A lone cysteine lies in a loop at one edge of the binding site on this phosphate ABC transporter substrate-binding protein from Alphaproteobacteria. Beside it runs a helix with glutamates at one end, arginines at the other, and a leucine and a glycine between them. The binder was a helical miniprotein of 94 residues. All structures and outcomes described here were computed, and none was measured in a laboratory.

Target sequence: MVNPYKLDMYLATQTADLFAELQAVVCADIDFTSCLPEQVRQKLYLGQICGIDFANSRADDYRYLATFSLADQAVPPGYYRSVLVTPAKGGLASLDAFSPEKHLVAINEAGSFSGAITFSRRMFGSGKHMFPRYQITGSHIASLGCIARADAMLASIDCLSFQMALHETPEVEQQIRVLGYTDPFPGLPFVTSAQMPEEICELMTGRLVRFIKGDRAKLWADRLGVVGITCLSADTYQQMRSV

Starting binder sequence: SAEARANYKRLAQKLELIISLILALEAKPGFSPEGWSEASSAARQKLTRAIDRLEARYNELVAFVEETGLNSPAVRRFRSKVSDYIAEQKRLRQ

Here is the predicted structure of the unmutated complex.
Amino acid sequence: MVNPYKLDMYLATQTADLFAELQAVVCADIDFTSCLPEQVRQKLYLGQICGIDFANSRADDYRYLATFSLADQAVPPGYYRSVLVTPAKGGLASLDAFSPEKHLVAINEAGSFSGAITFSRRMFGSGKHMFPRYQITGSHIASLGCIARADAMLASIDCLSFQMALHETPEVEQQIRVLGYTDPFPGLPFVTSAQMPEEICELMTGRLVRFIKGDRAKLWADRLGVVGITCLSADTYQQMRSV
Amino acid sequence: SAEARANYKRLAQKLELIISLILALEAKPGFSPEGWSEASSAARQKLTRAIDRLEARYNELVAFVEETGLNSPAVRRFRSKVSDYIAEQKRLRQ
């Protein structure tokens, strides 16, 4: 049986307890096997997926529930942005000093919206523009590590991953310098199977809202910068397909 | 009794479902306590009806607790939380 939960996008030692409790609270006392047909395209009770994957999905794949809202007041509720970072020692003086042919960038993975697509869009005006010199690192945390060691000159780090890294390893802040941010983009959607009954979706969304604002609110804010829940429109995610 | 506790749980679950609906409605963009005056007439009506239903179901639960005497500390805490929530929702809307 495939695991019907996907809550691993921001999973780390310091967040594992938060996501485990989130799953338990949101999904409590729901008989999911009774809620769904035996044959569904995506058997998912609760998960987060990439916004671009949601945008590219079929109408019968997923049903949207909600998106985290961040403490960062420079973005609208439900929107994220990436942090553009350089080495503290020997790094770029500003984003204007970036020279694509000379400076190596760190990219978590080629298809990443937060770490590659919006990075290219910010630096070149197009999400389809490839950096001439890049290193694939495998994760946002690994990209930040490359910057901290001065192994690369610039990286685009998802803001939740950035907050998590600073919480886990505060000394990193002394090893990097923030040069700016990408434009805001819709954050990772919480989704369920497209065939999930509407009243169950509303129940899960309401439980998400209550949980994030509940007894654990300070931990969510401190570890990930999460302060609430917003329900964006499906059209919002469709716009992520535009270059 | 076991039957009384089971009936209480059903009543409490109905309250939690309505509260979850209200919270989901309030999570929509441009629809918050601060955005009430700018919400559509249909959205305001839906939320008002949900709050009215919550209060009606709360009164049923209170009547059941008074009739059965099932008023443990956990039951009293739940009643107080729901009562406070209803009062706050009404205050925010007028």
């Amino acid at each position: 049986m495939v695991n019907p939960y996907k809550l691993d996008m921001y999973l780390a030692t310091q967040t594992a307890d938060l996501f485990a409790e989130l799953q338990a609270v949101v999904c409590a006392d729901i008989d999911f096997t009774s809620c769904l047909p035996e044959q569904v395209r995506q058997k998912l009770y609760l998960g987060q997926i990439c916004g671009i994957d949601f945008a590219n999905s079929r109408a019968d794949d997923y049903r949207y529930l909600a998106t985290f809202s961040l403490a960062d007041q420079a973005v609208p509720p439900g929107y994220y942005r990436s942090v553009l970072v350089t080495p503290a020692k020997g790094g770029l003086a500003s984003l204007d000093a970036f020279s694509p042919e000379k400076h190596l960038v760190a990219i978590n993975e080629a298809g990443s919206f937060s770490g590659a697509i919006t990075f290219s869009r910010r630096m070149f005006g197009s999400g389809k523009h490839m950096f001439p010199r890049y290193q694939i690192t495998g994760s946002h945390i690994a990209s930040l590590g490359c910057i901290a060691r001065a192994d690369a000159m610039l990286a685009s780090i998802d803001c939740l991953s950035f907050q998590m890294a600073l919480h886990e390893t505060p000394e990193v802040e002394q090893q990097i310098r923030v040069l700016g941010y990408t434009d805001p983009f819709p954050g990772l959607p919480f989704v369920t199977s497209a065939q999930m009954p509407e009243e169950i979706c509303e129940l899960m969304t309401g439980r998400l809202v209550r949980f994030i604002k509940g007894d654990r609110a300070k931990l969510w804010a401190d570890r990930l910068g999460v302060v609430g829940i917003t329900c964006l429109s499906a059209d919002t995610y469709q716009q992520m397909r535009s270059v | 009794s076991a039957e009384a506790r089971a009936n209480y749980k059903r009543l409490a679950q109905k309250l939690e479902l309505i509260i979850s609906l209200i919270l989901a409605l309030e999570a929509k963009p441009g629809f918050s306590p601060e955005g009430w005056s700018e919400a559509s007439s249909a959205a305001r009506q839906k939320l008002t009806r949900a709050i009215d239903r919550l209060e009606a179901r709360y009164n049923e639960l209170v009547a059941f607790v008074e009739e059965t005497g099932l008023n443990s500390p956990a039951v009293r805490r739940f009643r107080s939380k729901v009562s406070d929530y209803i009062a706050e929702q009404k205050r925010l809307r007028q």

In the starting model, the binder's first helix lay along the target helix. Binder Leu17 rested against target Leu203, Ser20 against Leu203 and Gly206, Leu23 against Gly206, Val209 and Arg210, and Ala24 against Thr205. Binder Ala27 and Pro29 reached the loop cysteine, Cys231. This design was the first running best, and each trial mutated whichever design then held that place.

In trial 1, V75I/S83G appeared to have no effect on predicted binding. Both positions lay in the binder's fourth helix, and neither original residue made steady contact with the target. The variant could not be docked with confidence, so the tie said little about either side chain. The starting design was kept.

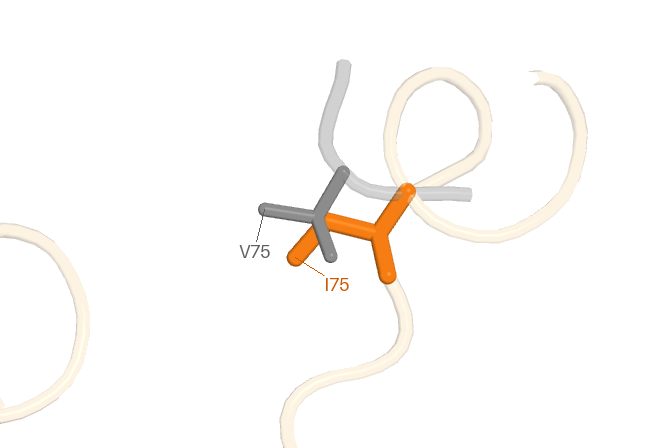
The V75I site, with no target residue close enough to draw; in all close-ups, old side chains are gray, new ones orange and target residues blue. Each close-up shows one of several predicted models, with close polar atoms joined by dashes; the discussion ignores those that don't recur across predictions.

In trial 2, predicted binding by the E16D variant resembled that of the running best. Glu16, in the binder's first helix, had no steady partner at this stage. Aspartate preserved the charge on a shorter side chain, but the variant's placement was uncertain, and the mutation was not retained.

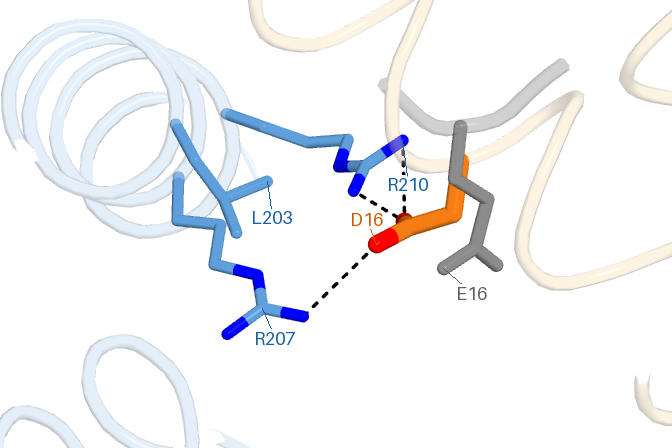
E16D with target Leu203, Arg207 and Arg210.

For the A24E variant of trial 3, computed binding deteriorated. The methyl group of binder Ala24 had sat against target Thr205, and with glutamate there no reliable complex emerged. A longer, charged side chain may have been hard to fit between the helices, particularly near target Glu202.

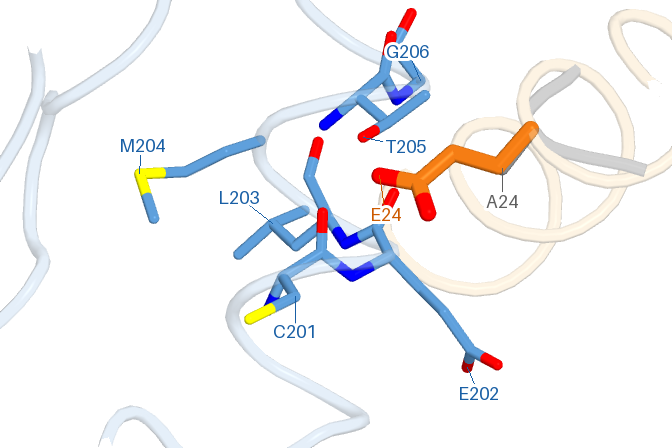
A24E laid onto the earlier pose, with target residues Cys201 through Gly206.

The A27D variant of trial 4 was predicted to be a worse binder than the running best. Ala27, at the end of the binder's first helix, had touched target Thr230 and Cys231 and made a backbone-to-backbone hydrogen bond with Cys231. The variant had no well-defined binding mode. Such a bond requires close approach of the main chains, which probably left little room for a carboxylate and the water around it.

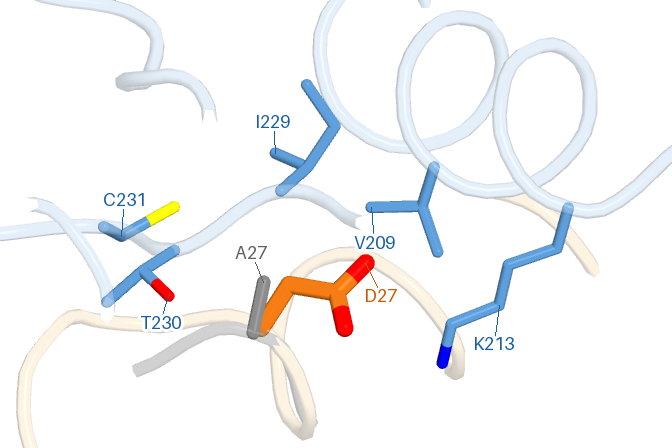
A27D laid onto the earlier pose, near target Val209, Thr230 and Cys231.

Swapped into the running best in trial 5, P29V impaired modelled binding. Binder Pro29 had leaned on target Cys231 from the loop after the first helix, whereas the valine variant could not be placed reliably. Both residues are nonpolar, but proline also restrains the backbone, and that restraint may have held the loop in a useful shape.

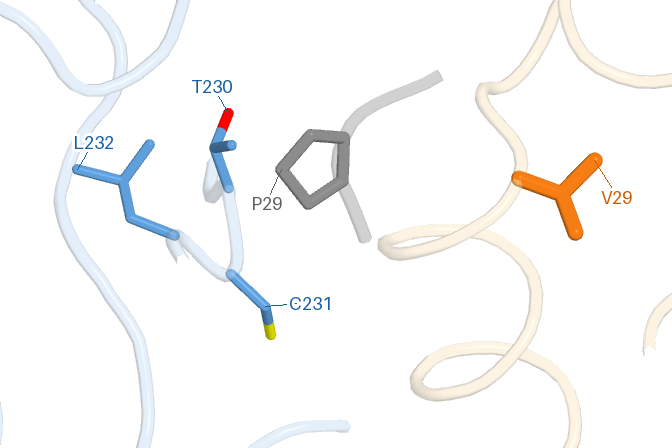
P29V laid onto the earlier pose, with target Thr230, Cys231 and Leu232.

In trial 6, A24G/A27P appeared to weaken binding in the prediction, and the docking became uncertain. Glycine removed the methyl group that had met target Thr205, while proline replaced the alanine bonded to Cys231. Glycine tends to loosen a helix, and proline lacks an amide hydrogen and can distort one. Either mutation could have been responsible.

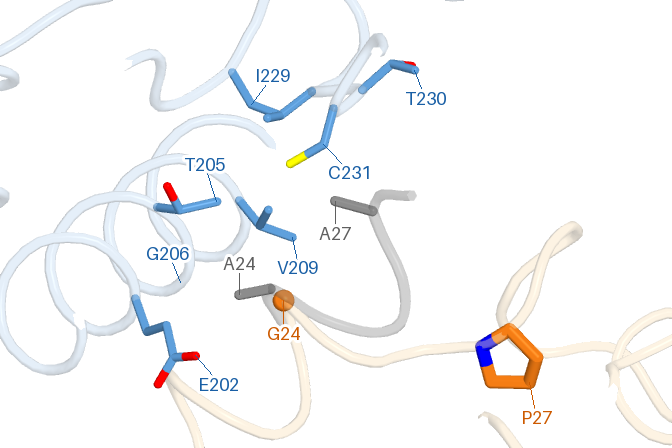
A24G/A27P laid onto the earlier pose, near target Thr205, Thr230 and Cys231.

In trial 7, computed binding by the L21F variant trailed that of the running best. Leu21, in the binder's first helix, had only grazed target Glu202, and the variant lacked a dependable orientation. A rigid aromatic ring may have fitted poorly there, although so faint a contact offered little explanation.

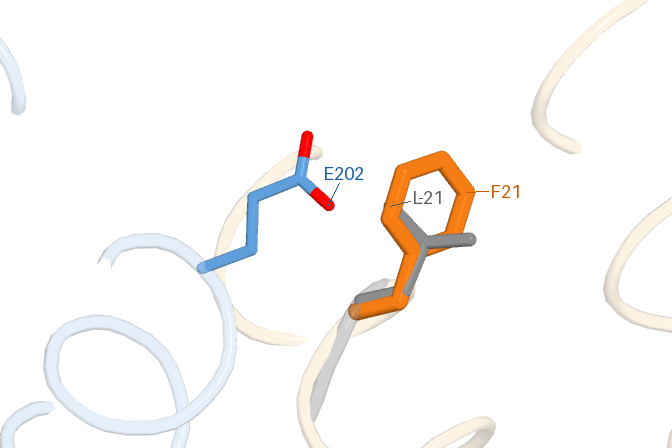
L21F laid onto the earlier pose, beside target Glu202.

For the K28E variant of trial 8, predicted binding improved greatly. Lysine and glutamate alike merely brushed target Cys231 from the binder's loop, so the local contact did not explain the gain. Elsewhere, binder Glu16 now met target Leu203, Leu21 settled against Glu202, and Arg53 reached Glu198, while Leu23 lost touch with Arg210. Removing the positive charge may have let the binder seat differently. The variant became the running best.

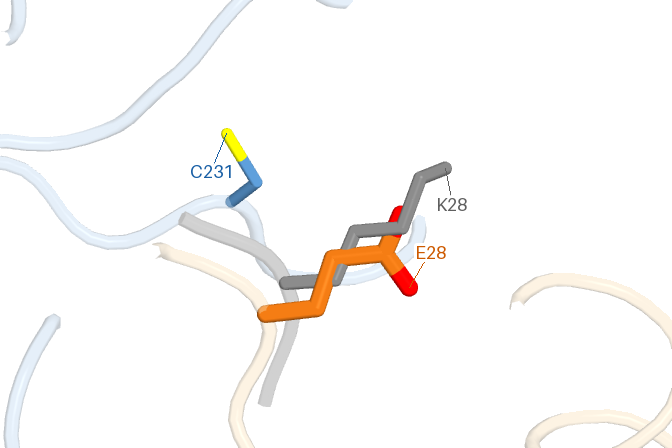
K28E beside target Cys231.

The I19E variant of trial 9 was predicted to be a better binder than the running best. Ile19, in the binder's first helix, had made only glancing contact with target Arg210. Glutamate formed a salt bridge with that arginine, and binder Leu23 regained its own contact with it. An acid presumably suited this positive end of the target helix better than a hydrocarbon did. I19E was carried forward alongside K28E.

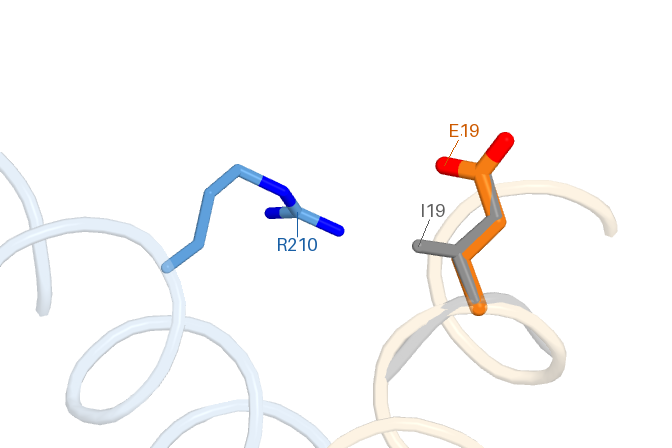
I19E with target Arg210.

Introduced in trial 10, L17K/A27Q severely impaired modelled binding. Binder Leu17 had been lying against target Glu199 and Leu203, and Ala27 still held its backbone bond to Cys231. The variant gave no trustworthy complex. Both nonpolar contact residues had become longer and polar, and this trial alone could not apportion the loss.

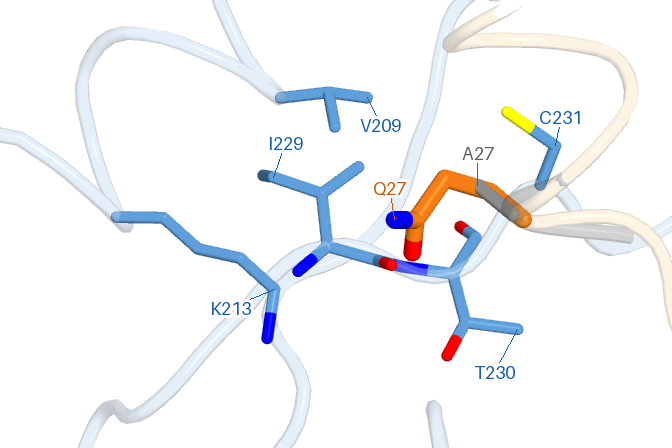
A27Q laid onto the earlier pose, near target Val209, Thr230 and Cys231.

In trial 11, Q45A appeared to leave predicted binding unchanged. Neither glutamine nor alanine at this position in the binder's third helix engaged the target steadily, so trimming the side chain probably removed nothing the interface used. Gln45 was kept.

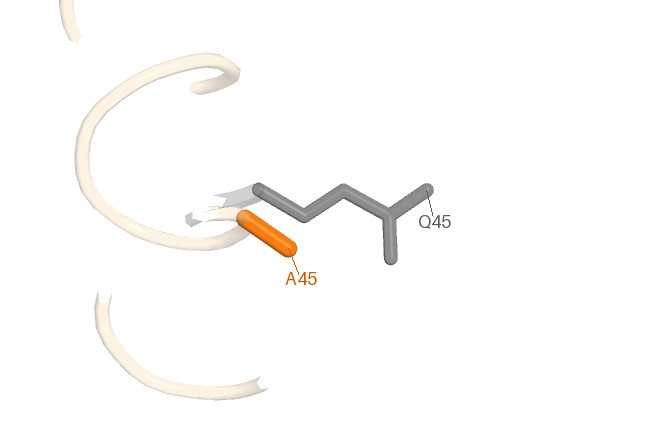
The Q45A site, with no target residue near enough to draw.

In trial 12, computed binding by the L17K/L21R variant fell far behind that of the running best. Binder Lys17 formed a salt bridge with target Glu199, and Arg21 formed one with Glu202, each retaining the contact its leucine had made with that glutamate. Position 17, however, no longer touched target Leu203. Exposed salt bridges compete with water and often yield little net energy, so they may have been a poor exchange for nonpolar packing.

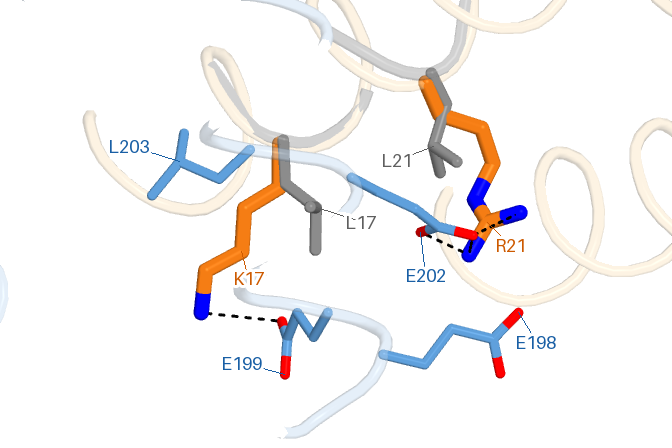
L17K/L21R with target Glu198, Glu199, Glu202 and Leu203.

For the E16L/L21K variant of trial 13, predicted binding deteriorated sharply. In the running best, binder Glu16 touched target Leu203 and formed salt bridges with Arg207 and Arg210, while Leu21 lay against Glu202. The variant's placement was unreliable. Leucine could not replace those ionic bonds, but the lysine at position 21 might also have contributed to the loss.

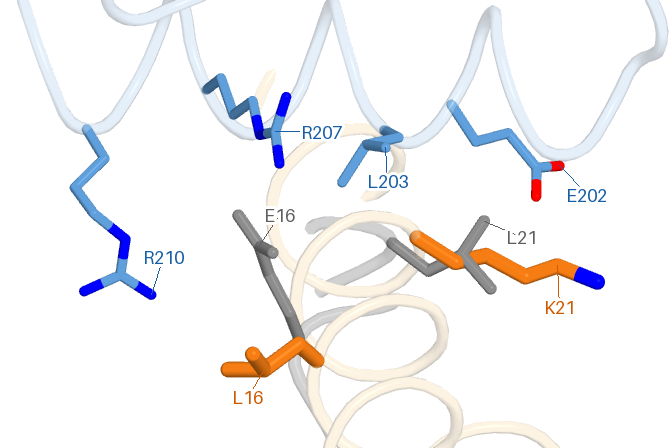
E16L/L21K with target Glu202, Leu203, Arg207 and Arg210.

The E16M/L23W variant of trial 14 was modelled as a far worse binder than the running best, with no settled position on the target. Methionine again removed the charge of binder Glu16. Tryptophan replaced Leu23, which had fitted against target Gly206, Val209 and Arg210, and its large ring may have crowded that surface. The two effects were not separated.

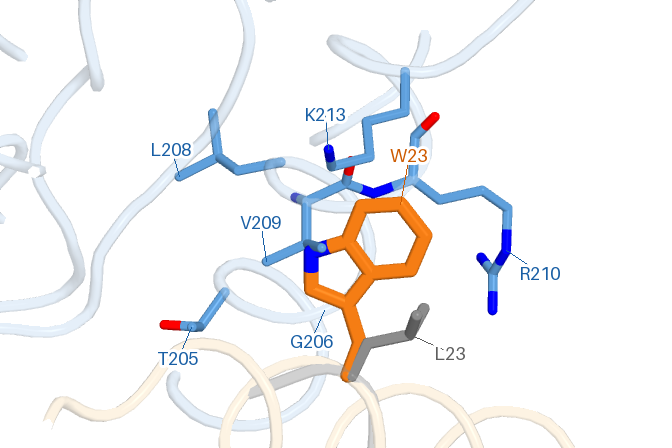
L23W laid onto the earlier pose, near target Gly206, Val209 and Arg210.

Placed in the running best in trial 15, E16D/L17K greatly weakened predicted binding and left the complex ill-defined. Aspartate shortened the binder's reach toward target Arg207 and Arg210, and lysine replaced the leucine lying on Glu199 and Leu203. E16D had been neutral in trial 2, but Glu16 then had no steady partners, so that result could not be assumed to hold here.

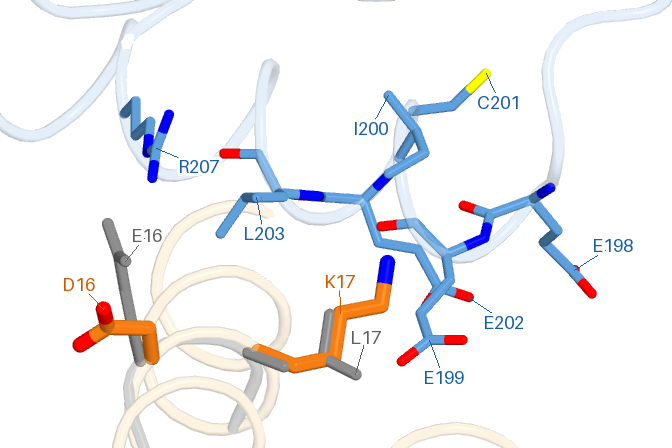
E16D/L17K laid onto the earlier pose, near target Glu199, Leu203 and Arg207.

In trial 16, L17K by itself appeared to impair computed binding severely, and again no convincing complex formed. This mutation was therefore sufficient for a large loss, and trials 10, 12 and 15 could not establish that its companions were harmful. The likely reason was that target Leu203 needed a nonpolar neighbor at binder position 17, even with Glu199 available to pair with a lysine.

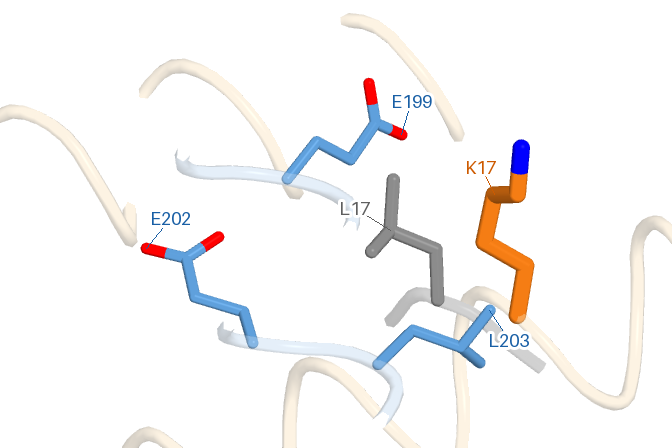
L17K with target Glu199, Glu202 and Leu203.

In trial 17, predicted binding by the S20R/K46A variant lagged far behind that of the running best. Binder Ser20 had nestled against target Leu203 and Gly206, and Lys46, in the third helix, had touched Ser233. The variant could not be positioned with confidence. Glycine lets an opposing helix come close, so a bulky arginine facing it, near the target's own arginines, was a plausible cause. The loss of Lys46 was not tested alone.

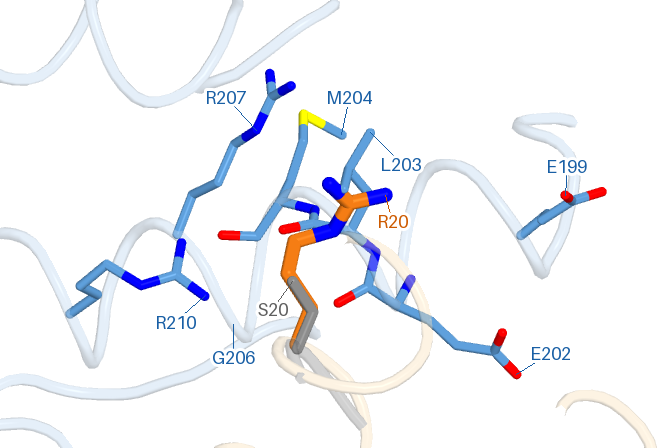
S20R laid onto the earlier pose, near target Leu203, Gly206, Arg207 and Arg210.

For the E28M/K46R variant of trial 18, predicted binding improved. Binder Glu28 had only skimmed target Cys231, whereas Met28 lay against Glu202, where a neutral, flexible chain would escape charge repulsion. Arg46 gave up the lysine's contact with Ser233 and found no steady replacement. Binder Ser20 gained a hydrogen bond to target Arg210, Ala24 met Glu202, and Pro29 touched Cys231. Contacts of binder Glu16 with Leu203 and Pro29 with Thr230 were lost, as was the salt bridge from Arg57 to Glu202. The contacts pointed toward methionine, but neither mutation was isolated, and both were kept.

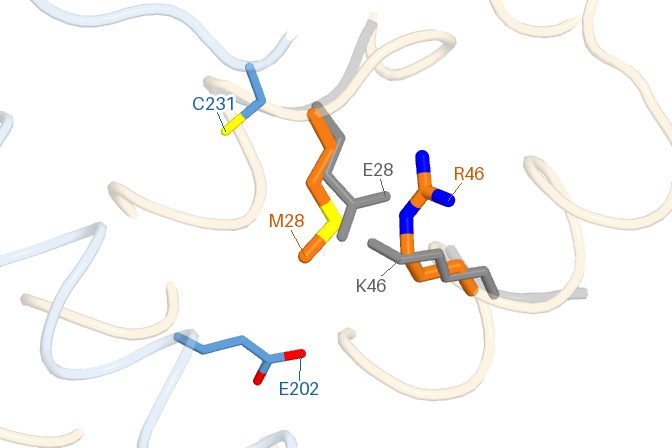
E28M/K46R with target Glu202 and Cys231, the old binder laid onto the new pose.

This variant was the best design overall. It differed from the start by I19E/K28M/K46R, had a confidently modelled interface, and was predicted to bind far better.

Final binder sequence: SAEARANYKRLAQKLELIESLILALEAMPGFSPEGWSEASSAARQRLTRAIDRLEARYNELVAFVEETGLNSPAVRRFRSKVSDYIAEQKRLRQ

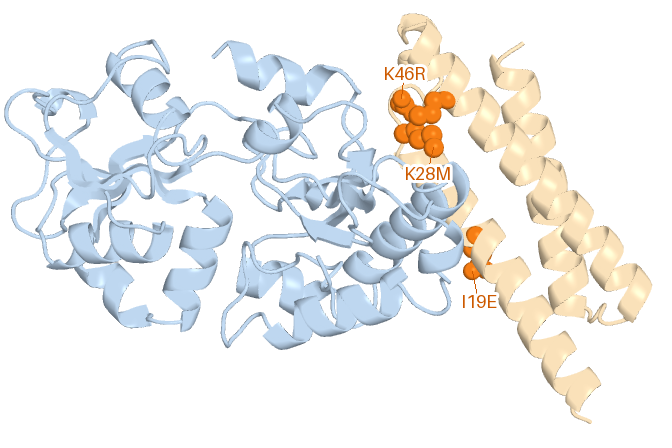
The final complex, with the target pale blue, the binder pale orange and the side chains that differ from the start as orange spheres.

For this target, the predictions favored a binder helix with a closely fitted, largely nonpolar face. Leu17 covered target Leu203, Leu21 lay against Glu202, and Leu23 met Val209 and Arg210. Small residues occupied the close approaches: Ser20 opposite Gly206, Ala24 against Thr205, and Ala27 bonded through its backbone to Cys231. In the following loop, Pro29 contacted target Cys231, Leu232 and Ser233, and position 28 did better with glutamate or methionine than with lysine.

Complementary charges flanked this face. Binder Glu16 paired with target Arg207 and Arg210, while Arg49, Arg53 and Arg57, never themselves mutated, engaged the acidic patch of Glu198, Glu199 and Glu202. Glutamate at position 19 was also favored, although its salt bridge was not a steady feature of the final model.

The predictions argued most strongly against lysine at position 17, and also against acids at 24 or 27, phenylalanine at 21 and valine at 29. Evidence from paired mutations alone counselled caution about bulk at 20 or 23 and about removing the charge at 16.